# Tuning a nanobody against BolA

The target is the cell division protein BolA from Gammaproteobacteria: MITAEDIQQRLESGIEGAQAMVRLDGNKCLVAVASAAFEGLRSVKKQQLVYACLNELIASGELHAVSMHTYTPSEWESQKKLGIPGF

The starting binder is a 124-residue nanobody: QVQLVESGGGLVQAGGSLTLSCVASGRTDSIYDMGWFRQAPGKEREFVAAINWIGGSTNYADSVKGRFTISRDDAKNTVYLQMNSLKPEETAVYYCAAGRWVSRDYSPEWYDYWGQGTQVTVSS

Predicted complex (target, then binder):
């Protein structure tokens, strides 16, 4: 059975310098990922980097649905003050 | 907020073709999936086709495979549905839908935003 910690480790290993928050509700998963690697990237590109870490789990059926939020480090600090969506 | 506007519906003879368009506007940076559903009078809304905004994967209902093609134009935030070899049974209101979930299925629950629909009528 996949755990939130397993998903977090995949994200933090797969994306340089990433910090991840993961909420797993059965087989539905929310992720929030912050990394300097996202600097200067368009939103779709940031999402693709996150998806690349998780697509195997979706294909295998371990995850049924995923929603993703991506942040640069400065966006992350700002968003934490407002509350990260889903957390 | 995301707004979806469909166009391209109309009257067409059986065996004919029609192209539907859907333009997304607003806060589209959180949309991961866009698709088309249809609803005939007295029936439940059913899935037709979807395209993954991240990886570009497409999926189709069995009843339309080989006849319908979904495609996208990222620069215009537009999704198209090419419908060929249309049948009278495909008369319906066609809805564009967009969601914040990447999911294994195409249930309406994964689509957060819906257009107002465009009528497609296929005459025999």
């Amino acid at each position: 059975m996949i755990t939130a910690e397993d998903i977090q480790q995949r994200l933090e290993s797969g994306i340089e310098g990433a910090q991840a928050m993961v909420r797993l509700d059965g087989n539905k998963c929310l992720v929030a990922v912050a990394s300097a690697a996202f600097e200067g990237l368009r939103s779709v590109k940031k999402q693709q980097l996150v998806y690349a870490c998780l697509n195997e789990l979706i294909a295998s059926g371990e995850l049924h649905a995923v929603s993703m939020h991506t942040y640069t480090p400065s966006e992350w600090e700002s968003q934490k003050k407002l509350g990260i969506p889903g957390f | 907020q995301v707004q979806l506007v469909e166009s391209g519906g109309g009257l067409v003879q059986a065996g004919g073709s029609l192209t539907l368009s859907c333009v997304a506007s607003g806060r589209t940076d959180s949309i991961y999936d866009m698709g088309w559903f249809r609803q005939a009078p007295g029936k439940e809304r059913e899935f037709v086709a979807a395209i993954n905004w991240i990886g570009g994967s497409t999926n189709y209902a069995d009843s339309v495979k080989g006849r319908f093609t979904i495609s996208r134009d990222d620069a215009k935030n537009t999704v198209y549905l090419q419908m060929n070899s249309l049948k009278p049974e495909e008369t319906a209101v066609y809805y564009c839908a967009a969601g914040r979930w990447v999911s294994r299925d195409y249930s309406p629950e994964w689509y957060d935003y819906w257009g107002q629909g465009t009528q497609v009528t296929v005459s025999s």

Numbering runs sequentially along each chain, without an antibody numbering scheme. All structures and mutation effects here are computed, not measured.

The target site combines helical residues, including V44, Q47, Q48, Y51, I58 and A59, with strand residues K28 and A65 to M68 and loop residues such as R42 and H64. Initially, the binder's CDR1 meets target Q47 and M68, CDR2 rests against Q47, Q48 and Y51, and CDR3 runs alongside H64 to S67.

## 1. N52Y

With the starting design as the baseline, N52Y lowers predicted affinity. The binder's N52, in CDR2, has no stable contact with the target, and the tyrosine variant cannot be placed reliably, so contacts offer no explanation. The starting design stays.

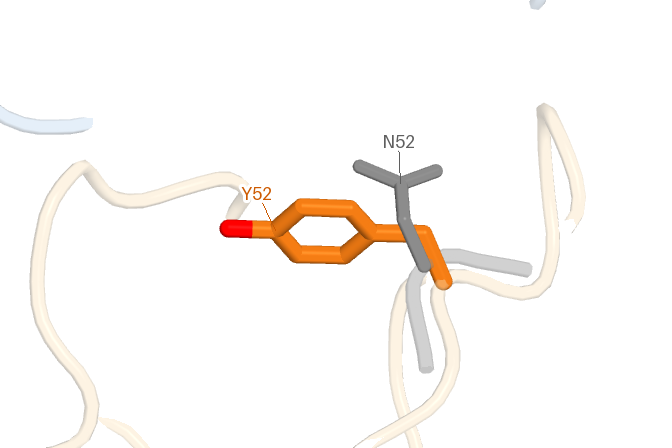
N52Y, with no target residue near enough to draw; close-ups show old side chains in gray, new ones in orange and target residues in blue. Each close-up shows one of several predicted models, with close polar atoms joined by dashes; the description keeps to bonds found in a majority of the models.

## 2. I31D and D105N

The predicted binding outcome for I31D with D105N is a loss against the starting design. I31 in CDR1 has no consistent target contact, whereas D105 in CDR3 lies against target H64 and hydrogen-bonds to it. The variant's pose is uncertain. Asparagine may be a poorer partner for histidine than aspartate is, but the new charge at position 31 could equally be responsible. Neither mutation is kept.

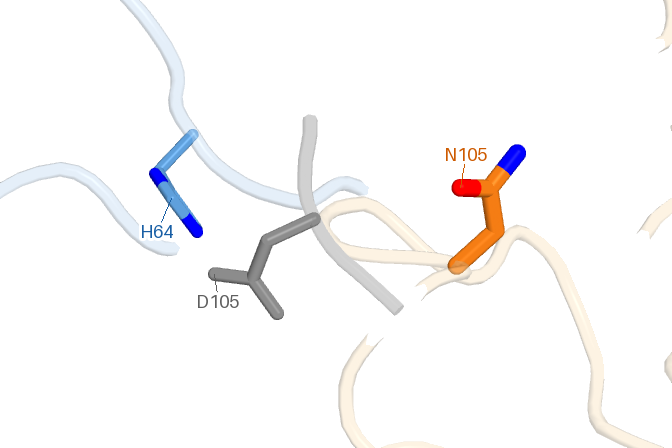
D105N beside target H64, with the variant overlaid on the earlier design's pose.

## 3. I31L, Y32E and R104K

Between the starting design and the variant carrying I31L, Y32E and R104K, the better predicted binder is the starting design. Unlike I31, the other replaced residues have clear roles. Y32 in CDR1 touches target Q47 and M68 and hydrogen-bonds to the M68 backbone. R104 in CDR3 hydrogen-bonds to the backbone of target I58 and A59, which lysine, lacking the branched guanidinium group, may struggle to imitate. No dependable pose emerges, and all three mutations are dropped.

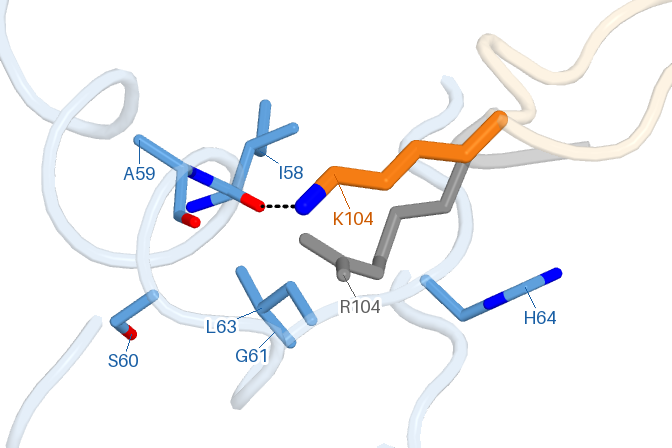
R104K among target I58, A59, G61 and H64.

## 4. Y32Q

Judged against the starting design, Y32Q confers greatly improved predicted binding. Glutamine preserves the hydrogen bond to the target's M68 backbone, while its packing shifts from Q47 and M68 to S67 and M68. Elsewhere, binder I54 reaches target M68, and the backbones of binder D29 and framework residue D74 hydrogen-bond to target S43 and R42, respectively. A slimmer, flexible side chain plausibly lets the nanobody settle more closely. This becomes the best design so far.

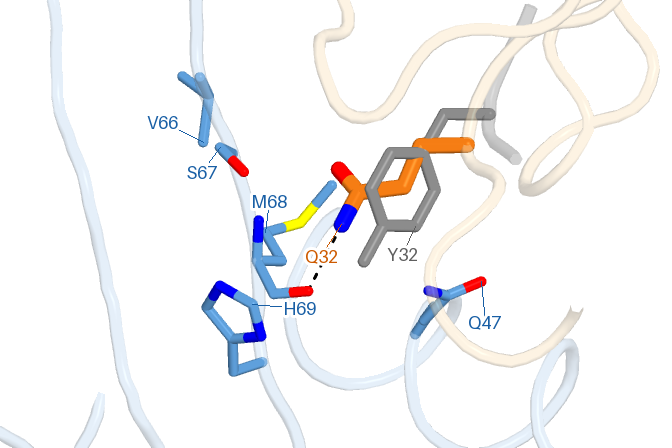
Y32Q near target Q47, S67 and M68.

## 5. Q32N and R104A

Relative to the best design so far, Q32N with R104A sharply lowers predicted affinity. The model finds no convincing pose. Asparagine is one carbon shorter than glutamine and may fall short of the target's M68 backbone, while alanine cannot supply arginine's side-chain hydrogen bonds to target I58 and A59. Either could matter, and both are discarded.

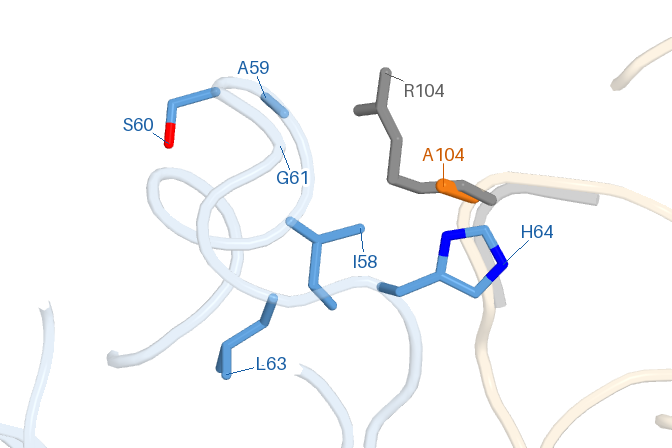
R104A facing target I58, A59, G61 and H64.

## 6. S103A and W110Y

For S103A with W110Y, both in CDR3, the computed outcome is a loss against the best design so far. Alanine still touches target A65 but gives up serine's hydrogen bond to H64. Tyrosine retains tryptophan's contacts with target K28, H64 and A65 and forms its own hydrogen bond to H64. The smaller ring may cover this patch less well, though the effects cannot be separated. Neither is retained.

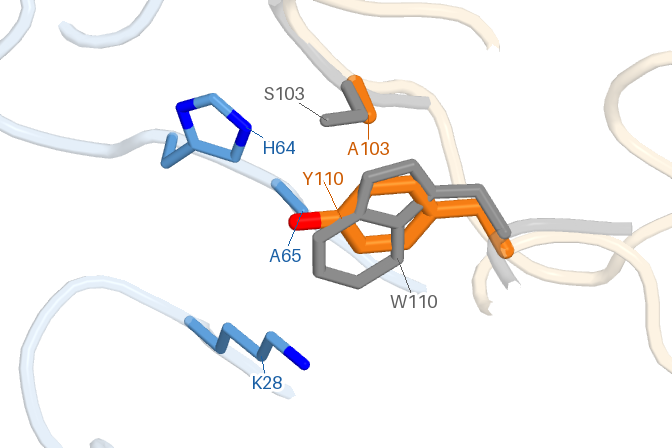
W110Y and S103A beside target K28, H64 and A65.

## 7. V102A

Of the best design so far and the V102A variant, the former is predicted to bind better. This CDR3 position keeps its backbone pairing with target V66, but alanine no longer reaches target Y51. Binder Q32 also loses contact with target S67, although binder W53 picks up target V44. Valine's branched hydrophobic side chain probably fills useful space against the Y51 ring, and it stays.

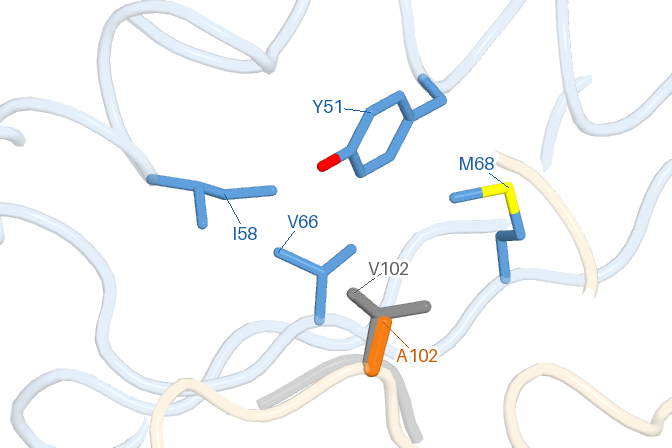
V102A among target Y51, I58, V66 and M68.

## 8. N52K

Compared with the best design so far, N52K confers essentially no change in predicted binding. Asparagine only grazes target Y51, and lysine finds no lasting partner. The backbone hydrogen bonds from binder I54 to target Q48 and binder D74 to target R42 disappear, suggesting that they contribute little. The mutation is not adopted.

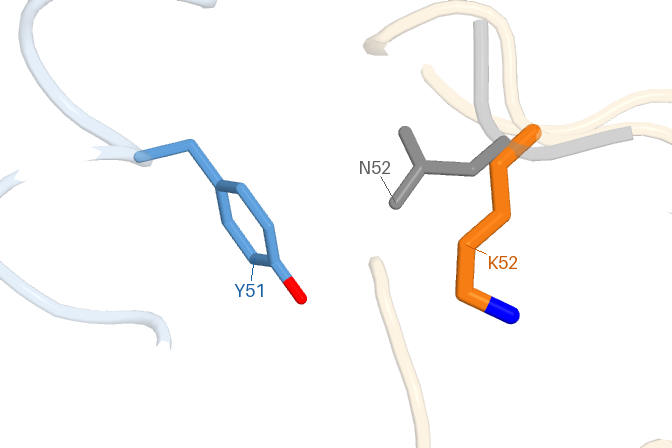
N52K near target Y51.

## 9. W101F, R104E and W110Y

Together, W101F, R104E and W110Y take predicted affinity far below that of the best design so far. Binder W101 ordinarily covers target K28 and A65 to S67, while W110 covers K28, H64 and A65. The variant shrinks both rings and replaces R104 with an acid unsuited to bonding with backbone carbonyls. Its placement is unreliable, so these remain possible causes, and the set is rejected.

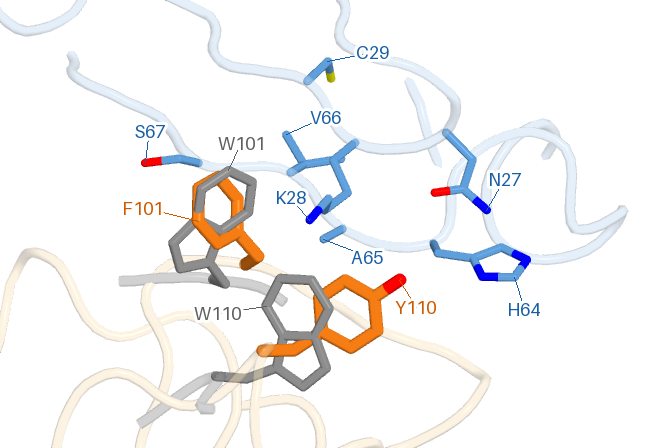
W101F and W110Y over target K28 and H64 to S67.

## 10. S103N and R104S

S103N with R104S gives a large predicted loss against the best design so far. N103 merely brushes target H64 and A65, without serine's hydrogen bond. S104 maintains the backbone pairing with H64 but loses arginine's bonds to target I58 and A59 and its packing against G61 and H64. Backbone pairing alone seems insufficient to anchor this part of CDR3. Neither mutation goes forward.

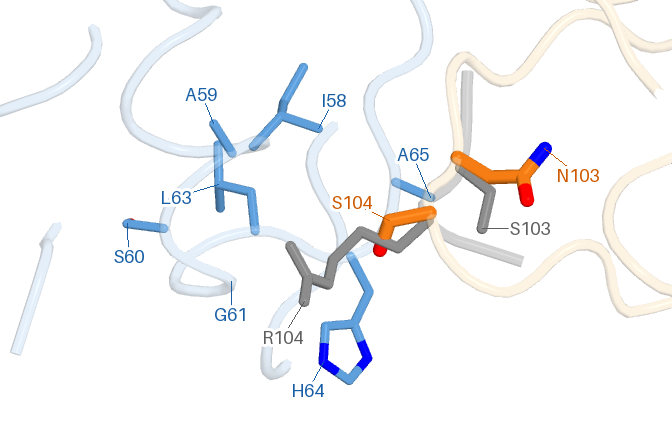
R104S and S103N beside target I58, A59, H64 and A65.

## 11. I54P and R100L

Of the best design so far and the variant with I54P and R100L, the better predicted binder is the variant. In CDR2, proline keeps isoleucine's contacts with target Q47, Q48, Y51 and M68. In CDR3, leucine keeps the backbone hydrogen bond to target S67. Binder W53 gains target V44, while binder D29 and D74 lose their bonds to target S43 and R42. Proline may stiffen CDR2 in a suitable shape, but the contacts do not show which mutation helps. Both are carried forward.

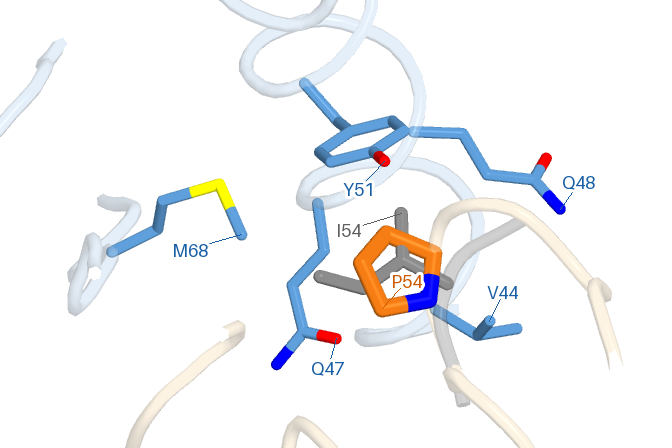
I54P against target V44, Q47, Q48, Y51 and M68.

## 12. S30I, N52Y and Y106F

Judged against the best design so far, S30I, N52Y and Y106F confer improved predicted binding. Position 30 in CDR1 still only skims target Q47, and position 106 in CDR3 still lacks a stable contact. Y52, however, lies against target Y51, which asparagine scarcely reached. Binder R104 now touches target I58, while P54 loses its bond to target Q48 and S103 leaves target H64 and A65.

Aromatic packing is a plausible benefit, but N52Y alone was unfavorable in the starting design, so any contribution apparently depends on the surrounding sequence. All three mutations are kept.

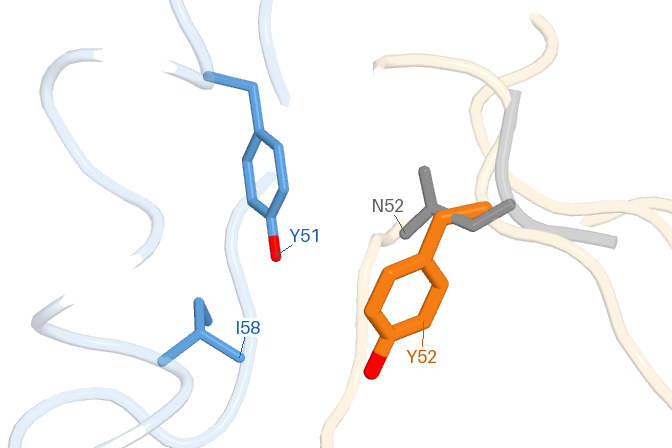
N52Y beside target Y51 and I58.

## 13. G55K

With the best design so far as the baseline, G55K greatly lowers predicted affinity. This CDR2 glycine makes only glancing contact with target Q48. Lysine reaches target Y51, but binder D74 loses target V44 and binder R104 loses target I58. The added bulk may shift the nanobody, or the loop may need glycine's backbone freedom. Glycine stays.

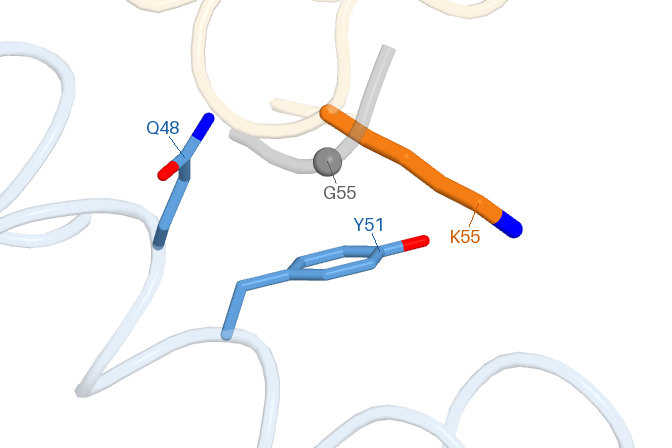
G55K near target Q48 and Y51.

## 14. D29L

The modelled binding outcome for D29L is a large loss against the best design so far, with no trustworthy pose. D29 in CDR1 hydrogen-bonds to target Q47 through its backbone, which leucine could also do, so the contact does not explain the result. Aspartate may help shape the loop, and it is retained.

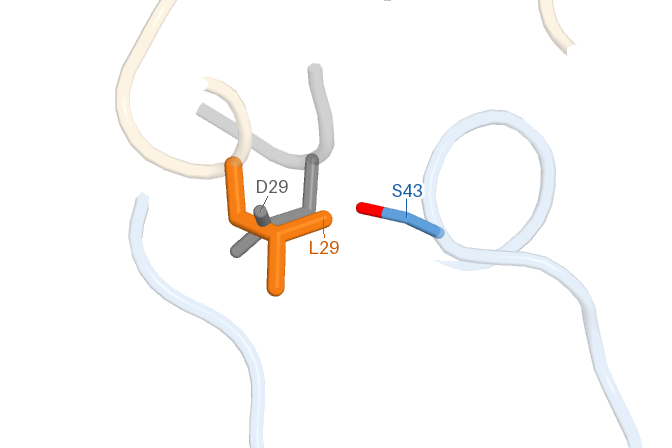
D29L near target S43.

## 15. G55H

Between the best design so far and the G55H variant, the former is by far the better predicted binder. Histidine touches and hydrogen-bonds to target Y51, and binder D29, P54 and S103 recover earlier contacts. Yet binder P54 loses target Y51, and binder R104 again loses target I58. As with lysine, a side chain here seems to disturb the existing fit, so the mutation is dropped.

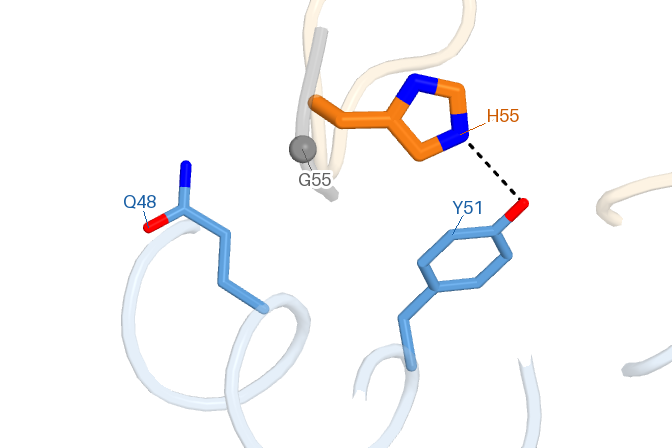
G55H near target Q48 and Y51.

## 16. D29I, Y52H and R104T

Against the best design so far, D29I, Y52H and R104T confer greatly diminished predicted binding. No reliable pose is found. The variant puts another hydrophobic residue at position 29, shrinks the ring facing target Y51 and removes arginine's reach to target I58 and A59. The cause cannot be isolated, and none is kept.

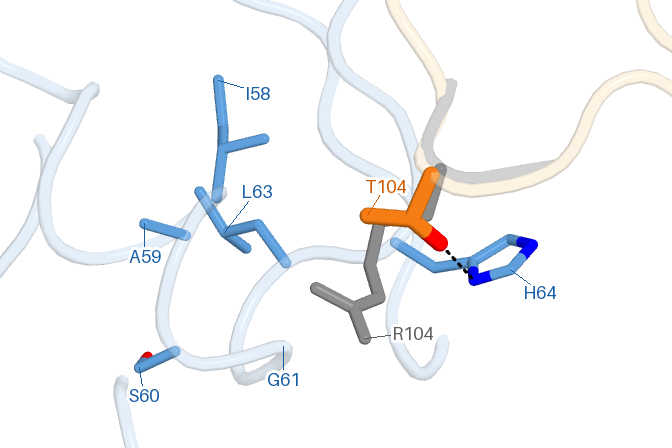
R104T facing target I58, A59, G61 and H64.

## The resulting design and the target's preferences

The best design overall is variant 12, which carries S30I, Y32Q, N52Y, I54P, R100L and Y106F. It has a confidently modelled interface and is predicted to bind far better than the starting nanobody.

Its sequence is: QVQLVESGGGLVQAGGSLTLSCVASGRTDIIQDMGWFRQAPGKEREFVAAIYWPGGSTNYADSVKGRFTISRDDAKNTVYLQMNSLKPEETAVYYCAAGLWVSRDFSPEWYDYWGQGTQVTVSS

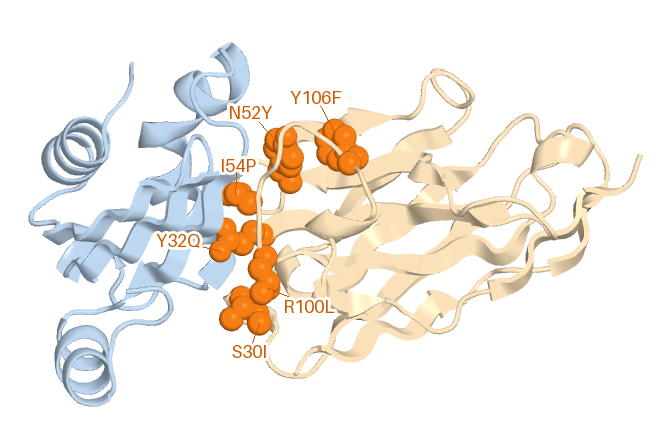
The final complex, with the target in pale blue, the binder in pale orange and mutated side chains as orange spheres.

The predictions favor a CDR3 whose backbone pairs with target H64 and V66, with hydrophobic V102 reaching target Y51. They also favor keeping broad aromatic rings at binder positions 101 and 110 over the target's strands, and arginine at 104 to reach the backbone of target I58 and A59. Every variant replacing these rings or the arginine fares worse, though always alongside other mutations.

In CDR1, the clearest predicted preference is glutamine at 32, bonding to the target's M68 backbone. In CDR2, the favored combination places Y52, W53 and P54 against the target helix bearing V44 to Y51, while framework D74 forms a salt bridge with target R42. The predictions argue against a bulky side chain at binder position 55, a hydrophobic replacement for D29 and trimming V102, and they show that new contacts do not necessarily improve the overall fit.